# Antibody Fv contacts with a bacterial aegerolysin

Target, a bacterial aegerolysin: MAYAQWAEFTINPVNCSVTLKNVVLHWGKFYIGSKDNQISPDTLEGKVIKNGESYTFGACARENASSGTEGSFDLYDGETKIGNYYWDCPWGSKTRRSTWMRGSDAYMAWPIGANLNSDALGNITFRVVYRG

Starting Fv: VH: QVQLQQSGPRLVRPSQTLSLTCAISGDSISNKNVYWSWIRQSPSRGLEWLGRTLAYVPGVNDYAVSVKSRITVNPDTSRNQFTLQLNSVTPEDTALYYCAREDINPEEGTQIGFQYWGQGTLVTVSS VL: QSALTQPASVSGSPGQSITISCTGTSSDSVNIDYLNWYQQHPDKAPKVLLYEVSKRPSGVSSRFSGSKSGNTASLTISGLQAEDQADYHCSSYTSDGLVVFGGGTKLTVL

The site centred on the target's strand residues His26 and Trp27, extending to Glu70, Tyr86 and Asp88 and to the loops carrying Arg62 and Trp91 through Lys94. Binder residues are prefixed H: (heavy) or L: (light) and numbered sequentially along each chain; target residues have no prefix. All structures and effects on binding were computed rather than measured.

## CDR-L3 and the heavy-chain loops around Trp27

The first step, L:Asp96→Ser, replaced a residue that lay against Gly92 and Lys94 and hydrogen-bonded to the backbone of Ser93 and Lys94. The calculation strongly disfavored it, and the starting design was retained. No reliable pose emerged, but serine is probably too short, and lacks the charge, to hold that loop as a carboxylate can.

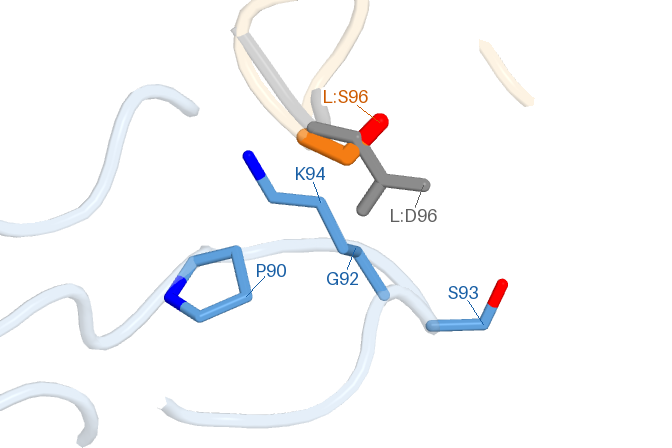
L:Asp96→Ser laid onto the earlier pose near Gly92, Ser93 and Lys94, with the old side chain gray, the new one orange and target residues blue. In every panel, a dashed line is a polar contact in that particular model; the text goes by what most predictions agree on, which may be fewer bonds.

H:Lys32→Gln changed a CDR-H1 residue resting on Asn22 and Val24. The swap was predicted to be beneficial and was carried forward. The backbone of H:Gln32 now hydrogen-bonded to His26, suggesting that the shorter, neutral side chain let the loop settle against the strand.

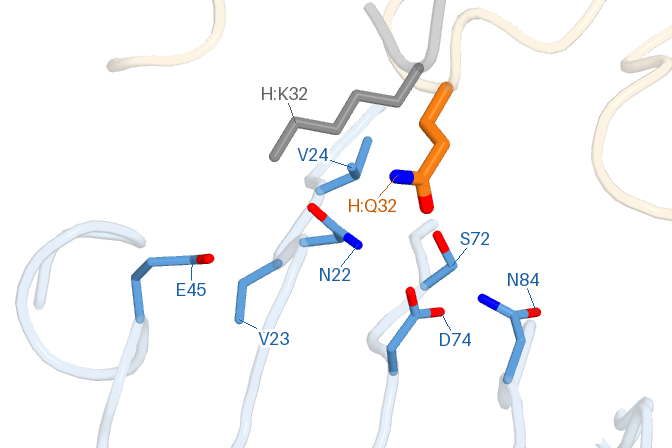
H:Lys32→Gln with target Asn22, Val24 and Asp74.

Next came H:Gly109→Pro + L:Tyr93→Trp. The glycine had shared a backbone hydrogen bond with Gly28, and the tyrosine had leaned on Trp27. By the model, this variant was far less likely to bind, and it was dropped. It could not be placed with confidence. Proline restricts the backbone and lacks an amide hydrogen, while tryptophan needs more room, so either could have been responsible.

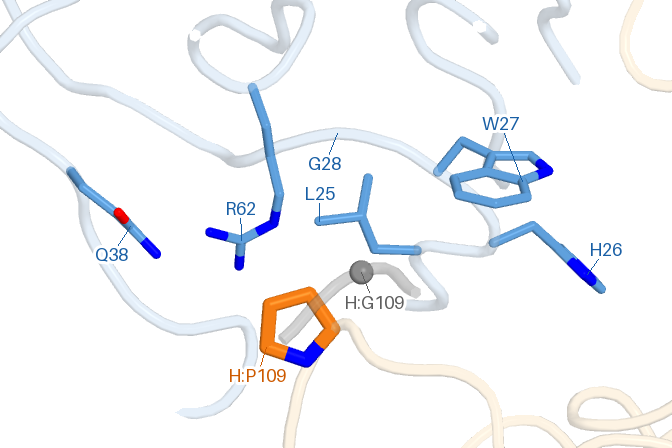
H:Gly109→Pro laid onto the earlier pose, with His26, Trp27 and Gly28.

L:Gly97→Arg added a long side chain where glycine had only grazed Trp27. It outperformed in silico and joined the best design so far. The arginine lay against Trp27, Pro90 and Lys94, hydrogen-bonded to the Ser67 backbone and formed salt bridges with Glu70 and Asp88. Filling this space and pairing with both acids apparently outweighed the nearby positive charge of Lys94.

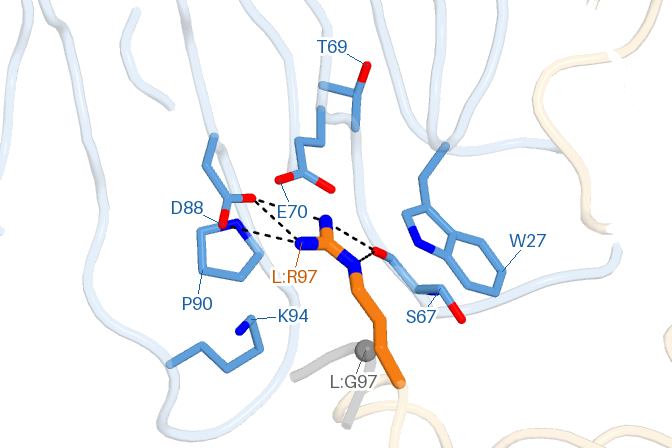
L:Gly97→Arg among Trp27, Ser67, Glu70, Asp88 and Lys94.

## CDR-L1 and the contacts along His26 to Gly28

In L:Tyr34→Phe + L:Ser95→Ala, the tyrosine had touched Trp27, and the serine Ser66 and Trp91. The pair was predicted to be neutral and was not kept. Phenylalanine contacted Trp27, Ala65 and Ser67, and alanine still met Trp91, so neither hydroxyl seemed essential.

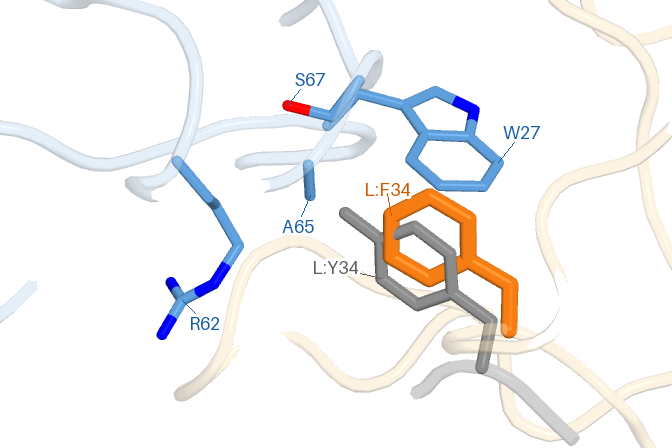
L:Tyr34→Phe with Trp27, Ala65 and Ser67.

H:Gly109→Leu + L:Asp33→Ser altered the backbone partner of Gly28 and an aspartate with no stable contact. This step was expected to hurt and was set aside. Leucine reached Leu25, Phe30 and Pro41, but the Gly28 bond disappeared, as did the H:Tyr35 bond to His26 and the H:Glu108 salt bridge to Arg62. The added bulk may have displaced CDR-H3, although the swaps were not separated.

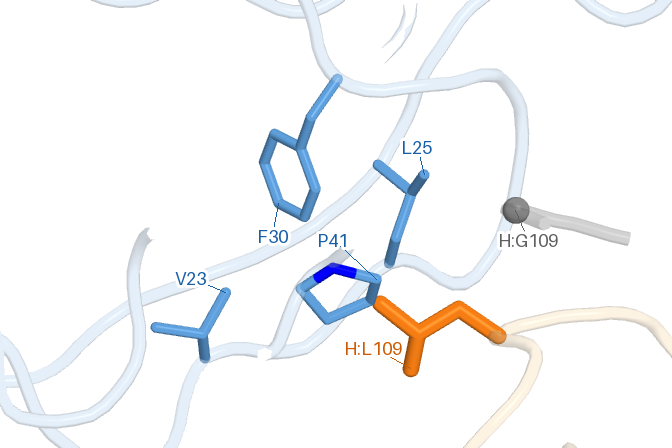
H:Gly109→Leu near Leu25, Phe30 and Pro41, with the old binder laid onto the new pose.

H:Glu107→Gly + L:Tyr34→Phe removed an acid close to Asp42 and revisited the ring on Trp27. The calculation showed no clear preference, leaving the best design so far unchanged. Glycine brushed Leu25 and Pro41, and phenylalanine packed as before. Any relief of charge repulsion may have been offset by loss of the H:Glu108 salt bridge to Arg62.

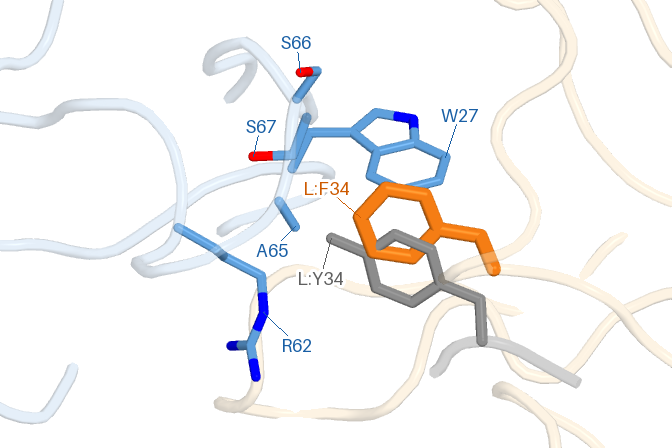
L:Tyr34→Phe beside Trp27, Arg62, Ala65 and Ser67.

H:Tyr35→Pro + H:Asn61→Gly replaced a ring that sat on His26 and hydrogen-bonded to His26 and Glu70, along with an asparagine lacking a steady partner. The variant underperformed in silico and was discarded. Proline scarcely reached His26, H:Ile104 lost its contact there, and the H:Gly109 bond to Gly28 broke. Losing the ring plausibly loosened this patch, though a contribution from H:Gly61 could not be excluded.

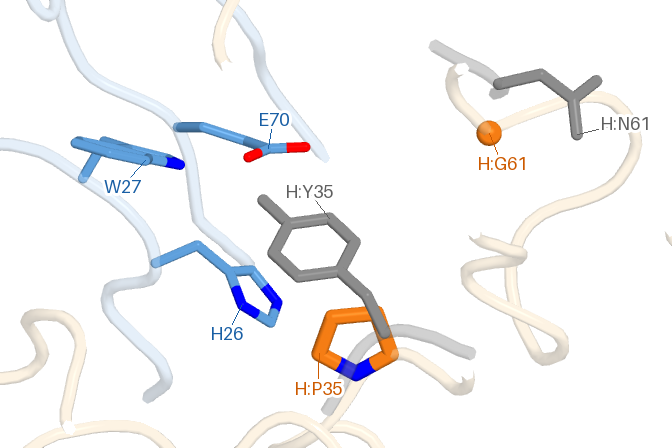
H:Tyr35→Pro + H:Asn61→Gly with His26, Trp27 and Glu70.

## The target loop from Arg62 to Ser67

L:Ser95→Lys lengthened a side chain touching Ser66 and Trp91. Predicted binding was essentially unchanged, so serine stayed. Lysine kept the same partners, which suggested a position tolerant of both size and charge.

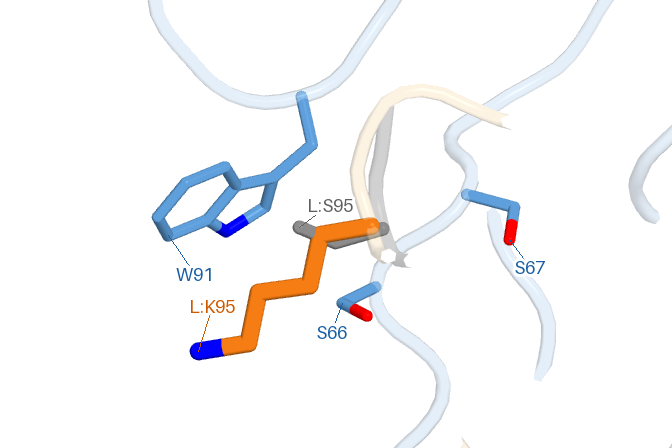
L:Ser95→Lys with Ser66, Ser67 and Trp91.

L:Asp33→Glu extended an acid that had no persistent contact with the target. This swap was neutral in silico and was not adopted. Glutamate just reached Asn64, and L:Asn31 gained a hydrogen bond to Ser66, contacts probably too peripheral to matter.

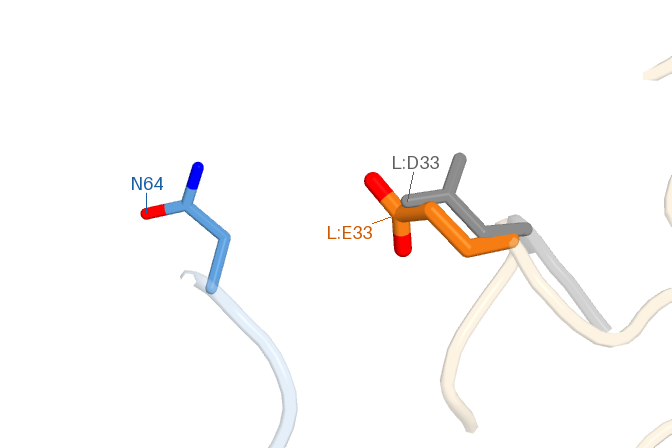
L:Asp33→Glu beside Asn64.

H:Glu108→Asp shortened a residue that held Arg62 through a salt bridge and a backbone hydrogen bond. It was predicted to be deleterious, and glutamate was retained. Aspartate made no lasting contact, and neighboring H:Gly109 lost its bond to Gly28, while L:Glu52 paired with Arg62 instead. The extra methylene of glutamate apparently let CDR-H3 reach Arg62 while staying on the strand.

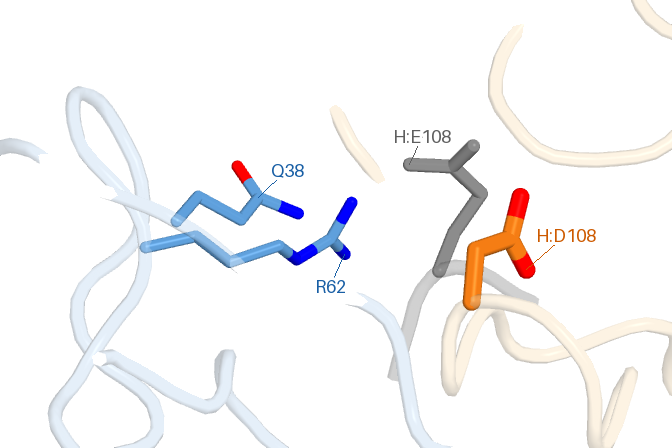
H:Glu108→Asp with Gln38 and Arg62.

## Both chains at His26 and Trp27

L:Tyr34→Arg + L:Arg97→Leu changed two neighbors of Trp27, the second of which also bridged Glu70 and Asp88. The model rated the variant much less likely to bind, and neither swap was kept. No dependable structure was obtained. Leucine cannot form those salt bridges, but the earlier glycine had lacked them too, so replacing an aromatic ring with a positive charge near Arg62 may also have mattered.

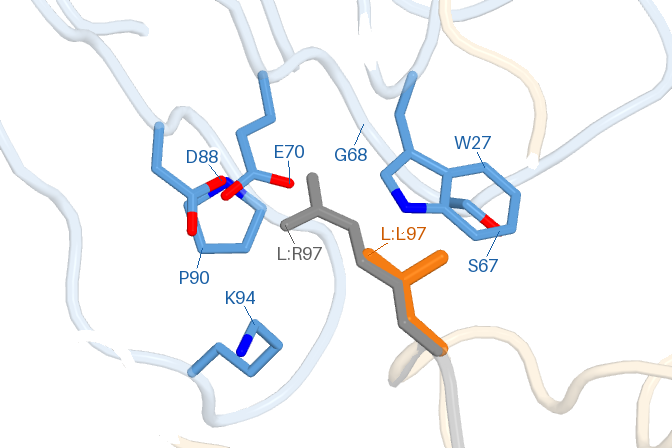
L:Arg97→Leu laid onto the earlier pose, with Trp27, Glu70 and Asp88.

H:Asn33→Ala + H:Thr110→Gly trimmed an asparagine that skimmed Val24 and His26 and a threonine lying against Arg62. The calculation favored the pair, and both were carried forward. Alanine packed against Val24, and H:Gly110 formed a backbone-to-backbone hydrogen bond with His26. Arg62 exchanged its bond to the H:Glu108 backbone for one to H:Gly109 and gained a salt bridge with L:Glu52. Smaller residues probably allowed a closer approach, but neither swap could be credited alone.

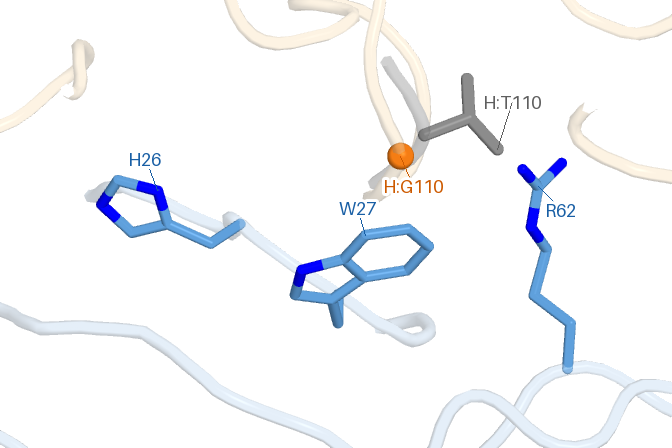
H:Thr110→Gly with His26, Trp27 and Arg62.

H:Tyr35→His + L:Glu52→Gly changed the ring bonded to His26 and Glu70 and removed the acid newly paired with Arg62. The step was expected neither to help nor to hurt and was not retained. Histidine still rested on His26 without the tyrosine's hydrogen bonds. Together with the proline result, this suggested that ring packing mattered more than those bonds.

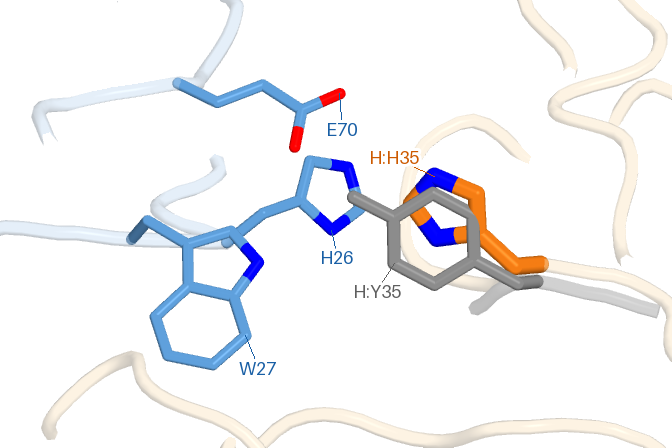
H:Tyr35→His with His26, Trp27 and Glu70.

## The interface as a whole

The overall best design carried H:Lys32→Gln + H:Asn33→Ala + H:Thr110→Gly + L:Gly97→Arg. It far outperformed the start in silico, with a confidently predicted interface.

Final Fv: VH: QVQLQQSGPRLVRPSQTLSLTCAISGDSISNQAVYWSWIRQSPSRGLEWLGRTLAYVPGVNDYAVSVKSRITVNPDTSRNQFTLQLNSVTPEDTALYYCAREDINPEEGGQIGFQYWGQGTLVTVSS VL: QSALTQPASVSGSPGQSITISCTGTSSDSVNIDYLNWYQQHPDKAPKVLLYEVSKRPSGVSSRFSGSKSGNTASLTISGLQAEDQADYHCSSYTSDRLVVFGGGTKLTVL

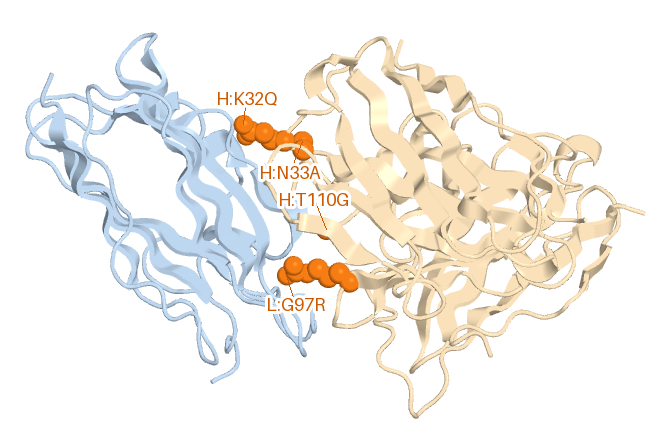
The final complex, with the target pale blue, the binder pale orange and side chains that differ from the start as orange spheres.

The predictions favored a binder that paired its backbone with His26 and Gly28 through glycines at H:110 and H:109, with neutral H:Gln32 and small H:Ala33 alongside. They favored charged side chains of suitable reach: arginine at L:97 for Glu70 and Asp88, glutamate at H:108 for Arg62, and aspartate at L:96 for the Ser93 loop. Rings at H:35, L:34 and L:93 covered His26 and Trp27, while hydrophobic CDR-H2 residues, never varied, covered Tyr86. L:95 tolerated both alanine and lysine.

The calculations argued against shortening the acids at H:108 or L:96. On the evidence of paired swaps only, they also disfavored proline at H:35, proline or leucine at H:109, and arginine at L:34 combined with leucine at L:97. Every disfavored variant that still gave a reliable pose had lost the backbone bond to Gly28, making it a contact to preserve.